The target was the 1,4-alpha-glucan branching enzyme from Bacteroidota, possibly a single domain of it.

Target sequence: METSKQTSNHQQIKQWAEERNGVPTRIKGTGNSTSDGVLRIHFPEHSNADDFEEISWDDFFETFDDKNLNFLYQDEKEDGETSTFHKFVNKD

Starting nanobody, numbered sequentially along the chain: QVQLVESGGGLVQAGGSLRLSCAASGFTFEILVMHWYRQAPGKEREWVAAIIVEIDYTHYADSVKGRFTISRDNAKNTVYLQMNSLKPEDTAVYYCNVIELLTPNRVARYWGQGTQVTVSA

Co-folded model of the target and the binder:
């Protein structure tokens, strides 16, 4: 009984994020180049701008592909509300 | 309470090796990244190496590639820095840094107190 989905499809990830007003980011201090760092999708109830560096979707997916990642995500929480849960995991 | 305890620093001759450890405890949530930074006297703190925990992805500053190796022991929640072929320019205080994911929108950052590495000519 899985409550999570996985995908490597760029448009699917972008759509999931933008439907939730999420923007592509990397956590500051986790990389030295566009292909480095810890990717996150950052959502609008944030006041923690100092922790996240907004990047383009192109740079986001360049890092995603370079690190051979899958996107683990949920559409809804257990109570039916929209979920923002996501992780990046290794492709098998 | 969150604690980071570094160890393994010391004085070593150029060309020698040291292994730094950072024991991390008291975290409630997911650890995203463990880093090593260093700061020489009169200089800005500089990033040295990182390991992205979920995927065991390691990356290094150009100045240490091929000489330093970052690794992690999941069972002990400990990060290591194996430093080989040490040079006098590696002399610095080395800091462990950990990033914890508190919520999808919030991280917490923690710093250790640092451990001194001195490389003599």
């Amino acid at each position: 009984m899985e409550t999570s989905k996985q995908t490597s499809n760029h448009q699917q990830i972008k759509q999931w994020a933008e439907e939730r007003n999420g923007v592509p980011t990397r956590i500051k201090g986790t990389g030295n180049s566009t292909s480095d760092g810890v990717l996150r999708i950052h959502f609008p109830e944030h006041s923690n701008a100092d922790d996240f560096e907004e990047i383009s979707w192109d740079d986001f997916f360049e890092t995603f592909d370079d690190k051979n990642l899958n996107f683990l995500y949920q559409d809804e929480k257990e109570d039916g509300e929209t979920s923002t849960f996501h992780k990046f995991v290794n492709k098998d | 309470q969150v604690q980071l305890v570094e160890s393994g620093g010391g004085l070593v001759q150029a060309g020698g090796s040291l292994r730094l450890s950072c024991a991390a405890s008291g975290f409630t949530f997911e650890i995203l990244v463990m880093h090593w930074y260093r700061q020489a006297p009169g200089k800005e703190r500089e990033w040295v190496a990182a390991i992205i925990v979920e995927i065991d992805y390691t990356h290094y500053a150009d100045s240490v590639k091929g000489r330093f190796t970052i690794s992690r022991d999941n069972a002990k929640n400990t990060v290591y820095l194996q430093m080989n072929s040490l040079k006098p320019e590696d002399t610095a205080v080395y800091y462990c840094n950990v990033i914890e994911l508190l919520t999808p929108n919030r991280v917490a950052r923690y710093w250790g107190q640092g451990t001194q590495v001195t490389v003599s000519a």

All structures and effects reported here were predicted by modelling and, though plausible, were not measured.

## Mutant 1: positions 107 and 109

With the starting nanobody as the template, CDR3 was mutated from V to N at position 107 and R to Y at position 109. V107 had rested against target D51, while R109 formed a salt bridge with D51 and a hydrogen bond to the target's K28 backbone. The pair was predicted to weaken binding and was discarded. No reliable pose emerged, although losing the charge partner of D51 may have contributed.

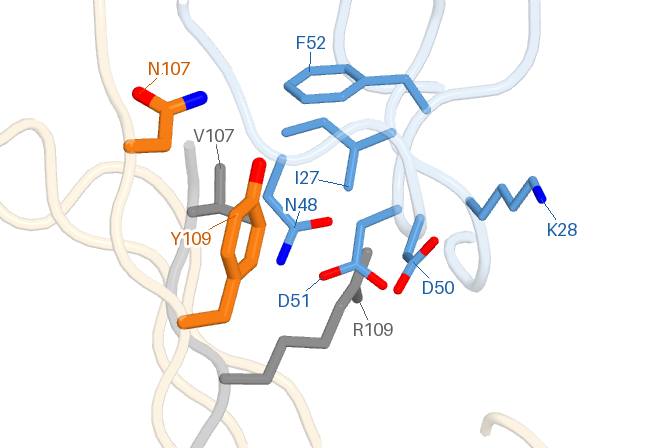
R to Y at position 109 and V to N at position 107 near target K28 and D51, with old side chains gray, new ones orange and target residues blue. Here and below, any dashes link polar atoms that lie close in one sampled model; the text counts only contacts that most of the models share.

## Mutant 2: positions 105 and 107

N to F at position 105 accompanied V to N at position 107. N105 had touched target F43 and H46 and hydrogen-bonded to the F43 backbone; V107 lay against D51. Predicted binding weakened. The mutant could not be placed with confidence, leaving the cause unresolved.

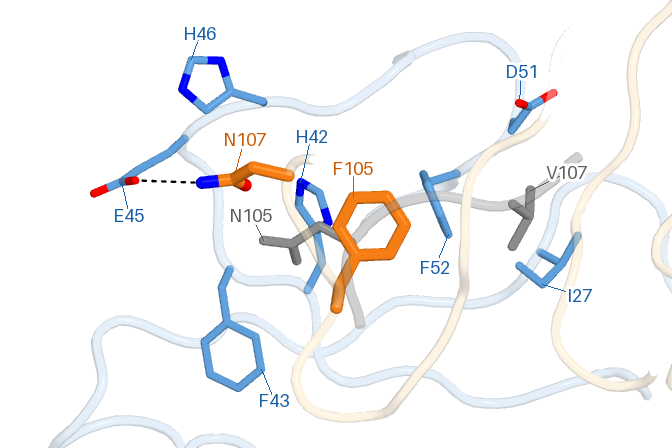
N to F at position 105 and V to N at position 107, near target F43, H46 and D51.

## Mutant 3: positions 59 and 107

H to T at position 59, in CDR2, was combined with V to K at position 107. H59 had hydrogen-bonded to the target's T30 backbone and touched D36, while V107 contacted D51. These mutations were predicted to weaken binding, so the template stood. An uncertain pose again prevented any structural explanation.

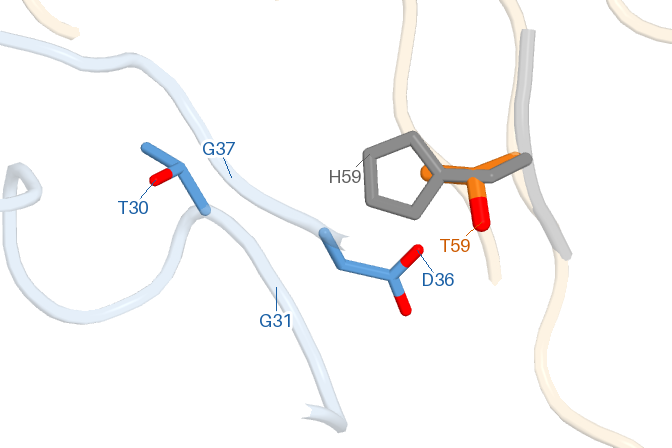
H to T at position 59, overlaid on the template's pose, near target T30 and D36.

## Mutant 4: position 35

H to F at position 35 replaced a CDR1 residue that lay against target T30. The mutation was predicted to strengthen binding greatly, and this mutant became the template. The pose shifted, bringing F35 and framework W47 onto target S33, binder I52 onto target T34, and binder E54 onto target V89. A nonpolar ring apparently suited this loop well enough to outweigh losing the binder's E30 salt bridge to target K87 and its H59 hydrogen bond to target T30.

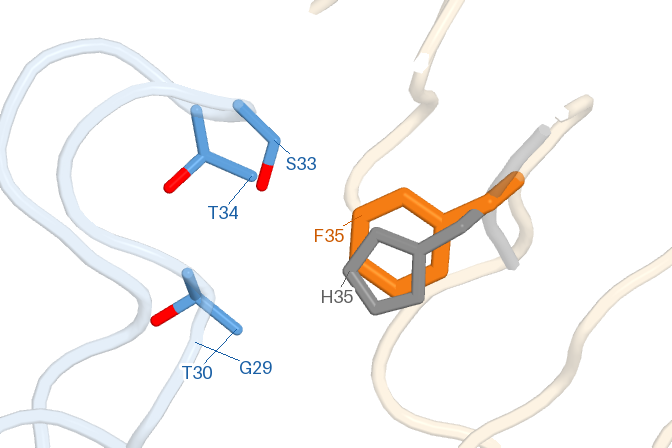
H to F at position 35, near target T30, S33 and T34.

## Mutant 5: positions 29 and 107

F to G at position 29, in CDR1, came with V to I at position 107. F29 had no consistent target contact, whereas V107 touched D51. Predicted binding strengthened, and both mutations entered the template. I107 reached target I27 as well as D51, G29 made no steady contact, and binder E30 recovered its salt bridge. Added hydrophobic contact was a plausible reason, though neither mutation was tested alone.

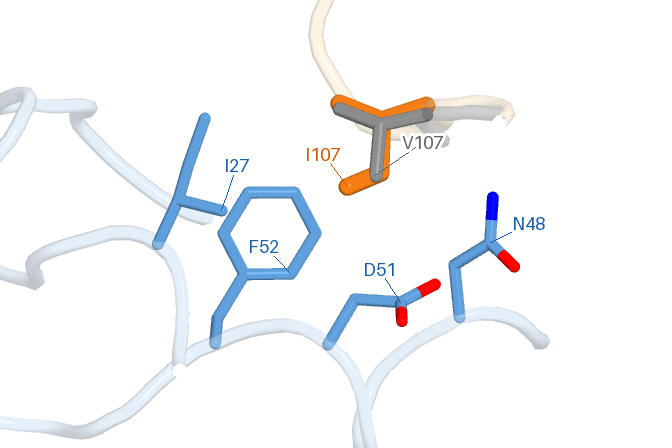
V to I at position 107, near target I27 and D51.

## Mutant 6: positions 105 and 107

The next mutations were N to I at position 105 and I to F at position 107. In this template, N105 hydrogen-bonded to target H42 and the F43 backbone, and I107 contacted I27 and D51. Binding was predicted to weaken sharply, and neither was kept. Lost hydrogen bonds or excess bulk could have been responsible, but there was no dependable pose to inspect.

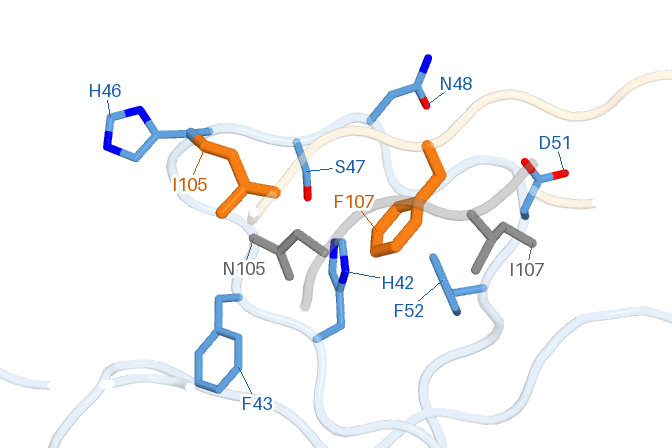
N to I at position 105 and I to F at position 107, near target H42, F43 and D51.

## Mutant 7: positions 99 and 106

Within CDR3, I to V at position 99 was paired with R to P at position 106. I99 had lain against target I27, while R106 had no regular partner. The prediction was for much weaker binding. V99 only grazed I27, P106 made no steady contact, and a shift in pose cost binder F35 and W47 their contacts with target S33. The shorter side chain, a proline-constrained loop, or both may have unsettled the fit.

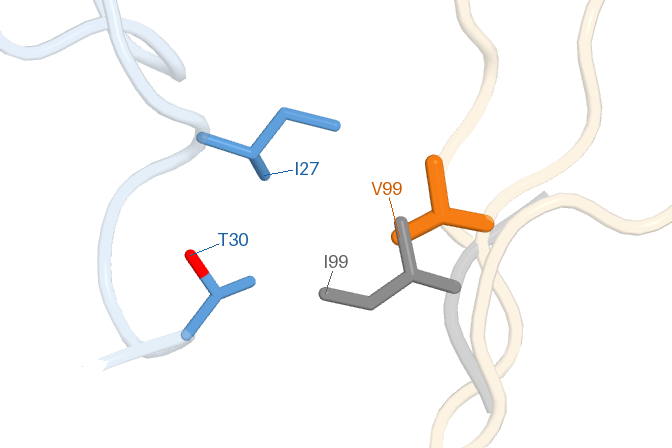
I to V at position 99, near target I27 and T30.

## Mutant 8: positions 35 and 106

This mutant carried F to L at position 35 and R to V at position 106. F35 had contacted target S33; R106 lacked a stable contact. The combination was predicted to weaken binding and was dropped. L35 met target T30, as histidine had, and V106 brushed target H46, S47 and N48. Binder W47, I52 and Y57 lost contacts with target S33 or T34, suggesting that leucine supported that arrangement poorly, although V106 may have shared responsibility.

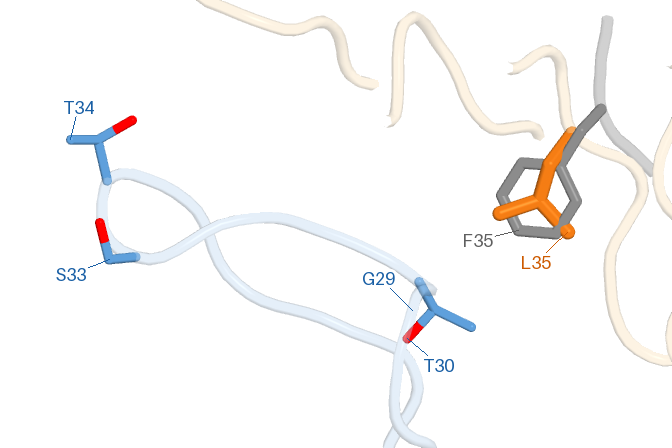
F to L at position 35, near target T30, S33 and T34.

## Mutant 9: position 101

L to E at position 101 altered a CDR3 residue resting against target R40. Far weaker binding was predicted, and leucine was retained. E101 did form a salt bridge with R40, but binder E30 and E54 lost theirs to target K87. The new ion pair may not have repaid the cost of desolvating a carboxylate and disturbing the wider interface.

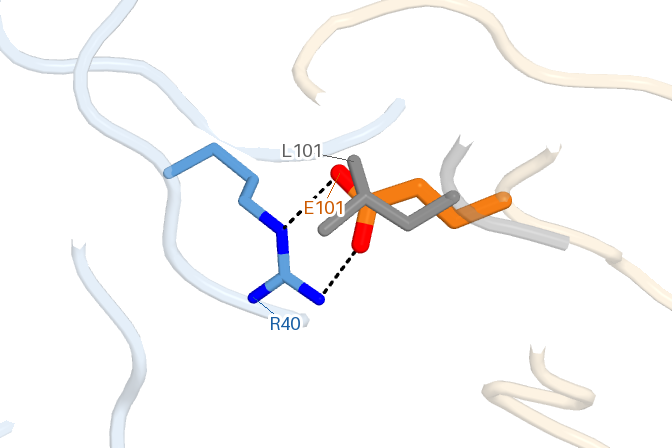
L to E at position 101, beside target R40.

## Mutant 10: position 105

N to S at position 105 shortened the side chain bonded to target H42 and the F43 backbone. This was predicted to weaken binding, leaving the template unchanged. S105 touched target H46 and bonded to S47 through its own backbone. Serine was probably too short to preserve the asparagine's interactions.

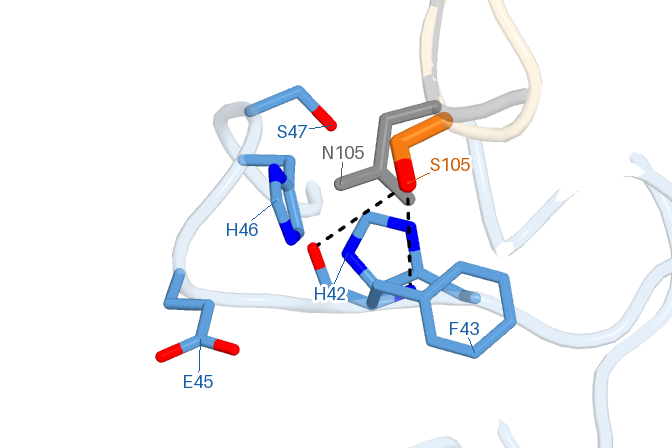
N to S at position 105, near target H42, F43, H46 and S47.

## Mutant 11: positions 35 and 107

F to Y at position 35 was introduced with I to V at position 107. F35 had touched target S33, and I107 target I27 and D51. Together they weakened predicted binding and were set aside. Y35 added a hydrogen bond to S33 and V107 a backbone bond to D51, but position 107 no longer reached I27, and binder Y57 left target T34. The new polar bonds apparently did not compensate for the lost packing.

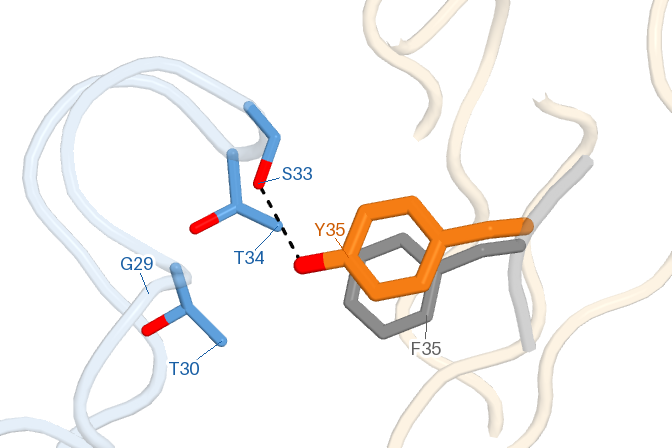
F to Y at position 35, near target S33 and T34.

## Mutant 12: position 109

R to Y at position 109 was now made alone, at the residue linking the target's D51 and K28 backbone. It was predicted to weaken binding severely and was rejected. Y109 lay against target I27 and D51 but preserved neither polar interaction, which suggested that this acidic site needed a positively charged hydrogen-bond donor.

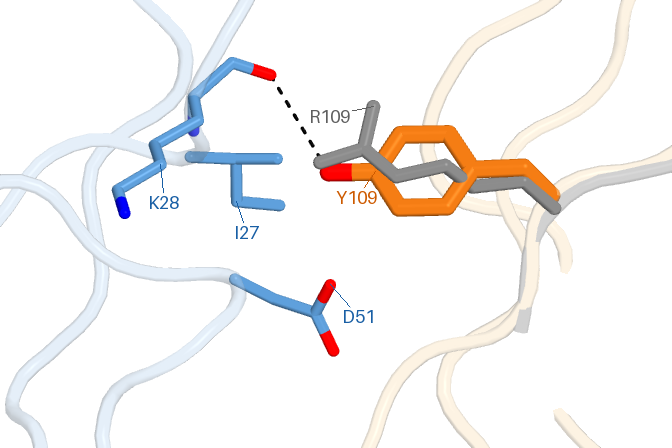
R to Y at position 109, near target I27, K28 and D51.

## Mutant 13: positions 56 and 105

D to G at position 56, in CDR2, accompanied N to H at position 105. D56 had no lasting target contact, while N105 bonded to target H42 and F43. Stronger binding was predicted, and the mutant became the template. H105 packed against target F43 and H46, hydrogen-bonded to T84, and bonded through its backbone to S47. A ring able to both pack and hydrogen-bond probably helped, though G56, still without steady contacts, could have eased the loop's conformation.

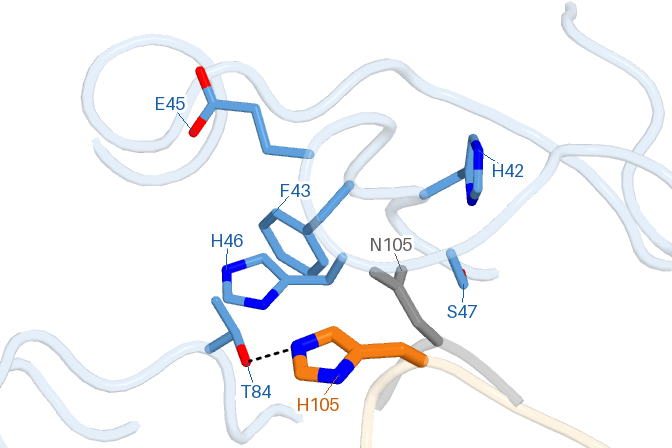
N to H at position 105, near target F43, H46, S47 and T84.

## Mutant 14: position 30

E to L at position 30 replaced a CDR1 salt-bridge partner of target K87. Predicted binding was essentially unchanged, and the template was kept. L30 scarcely reached K87, implying that this salt bridge contributed little.

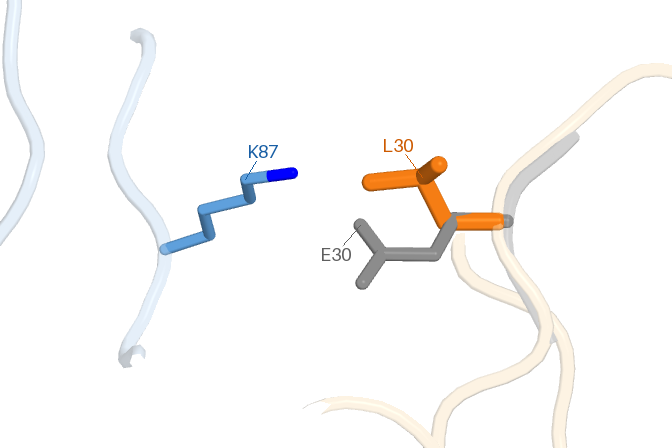
E to L at position 30, beside target K87.

## Mutant 15: position 104

P to I at position 104 affected a CDR3 residue that touched target T84 and F85 and bonded through its backbone to R40. The mutation made no appreciable difference to predicted binding and was not adopted. I104 preserved all these interactions, so either nonpolar side chain seemed adequate.

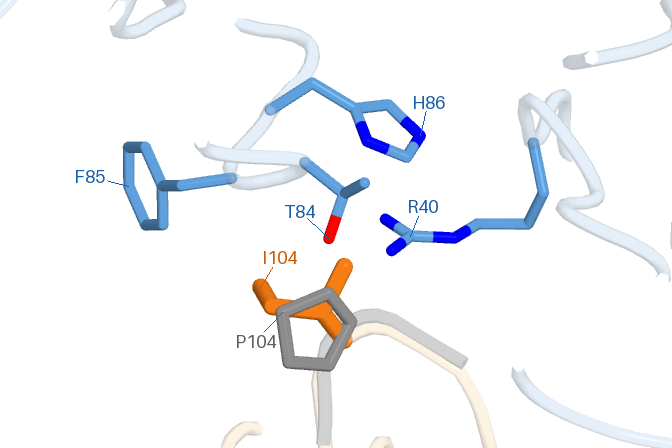
P to I at position 104, near target R40, T84 and F85.

## Mutant 16: position 105

H to M at position 105 replaced the ring contacting target F43, H46 and T84. Binding was predicted to weaken greatly, so histidine stayed. M105 retained the F43 and H46 contacts and the backbone bond to S47, but not the T84 hydrogen bond, and binder E54 lost packing against target K87 and V89. Nonpolar contact alone appeared insufficient here.

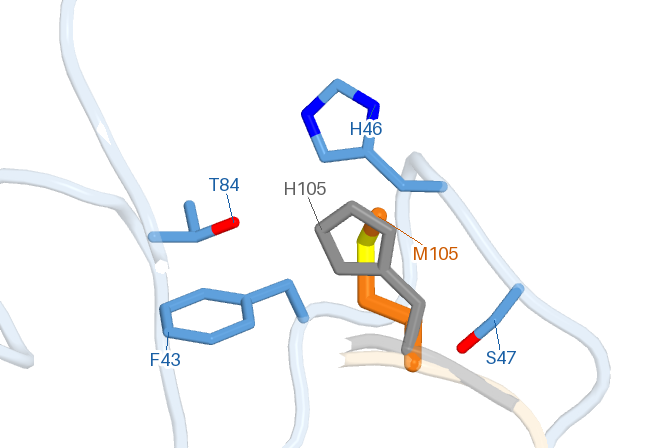
H to M at position 105, near target F43, H46 and T84.

## Mutant 17: position 59

H to L at position 59 changed a residue that now lay along target S33, T34 and S35 and hydrogen-bonded to the N32 backbone. The mutation was predicted to weaken binding and was not kept. L59 maintained the packing but could not form the hydrogen bond, the likely reason for the decline.

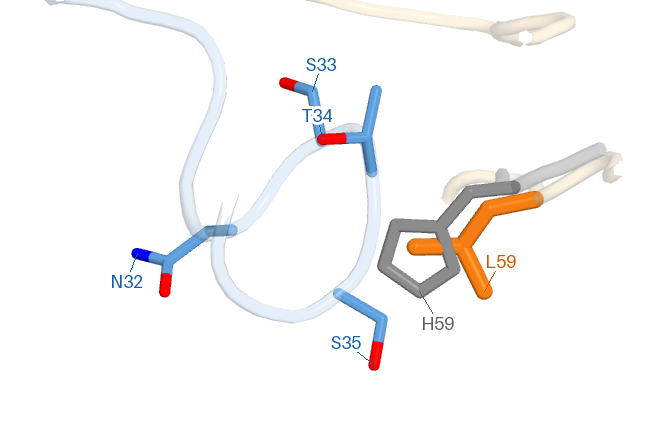
H to L at position 59, near target N32, S33, T34 and S35.

## What the predictions favored

Mutant 13 was the best design overall, predicted to bind far more strongly than the starting nanobody, with a confidently modelled interface. It carried G29, F35, G56, H105 and I107.

Final sequence: QVQLVESGGGLVQAGGSLRLSCAASGFTGEILVMFWYRQAPGKEREWVAAIIVEIGYTHYADSVKGRFTISRDNAKNTVYLQMNSLKPEDTAVYYCNVIELLTPHRIARYWGQGTQVTVSA

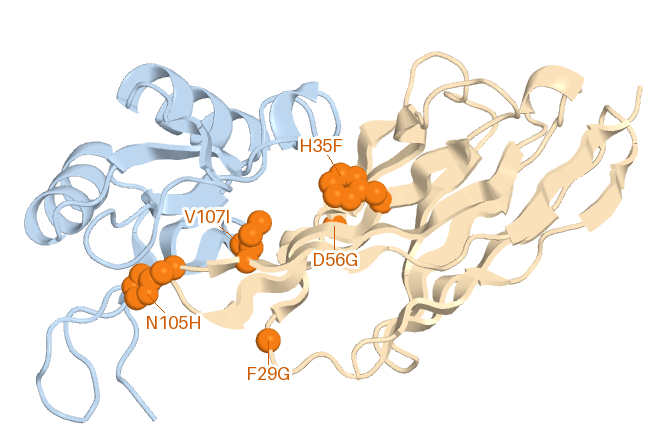
The final complex, with the target pale blue, the binder pale orange and side chains differing from the start as orange spheres.

On the binder, the predictions favored a nonpolar aromatic ring at position 35 against target S33, and leucine over an acid at position 101 against target R40. Isoleucines at 99 and 107 appeared to suit target I27, although that evidence came from paired mutations. Three positions favored polar side chains: histidine at 59 for the target's N32 backbone, histidine at 105 for target F43, H46 and T84, and arginine at 109 for target D51 and K28. Binder I52, E54, I55 and Y57 also contributed contacts but were never varied, while positions 30 and 104 each tolerated the substitution tried. The predictions argued against exchanging those three polar anchors for hydrophobic residues, and against gaining a salt bridge or hydrogen bond at the expense of established packing.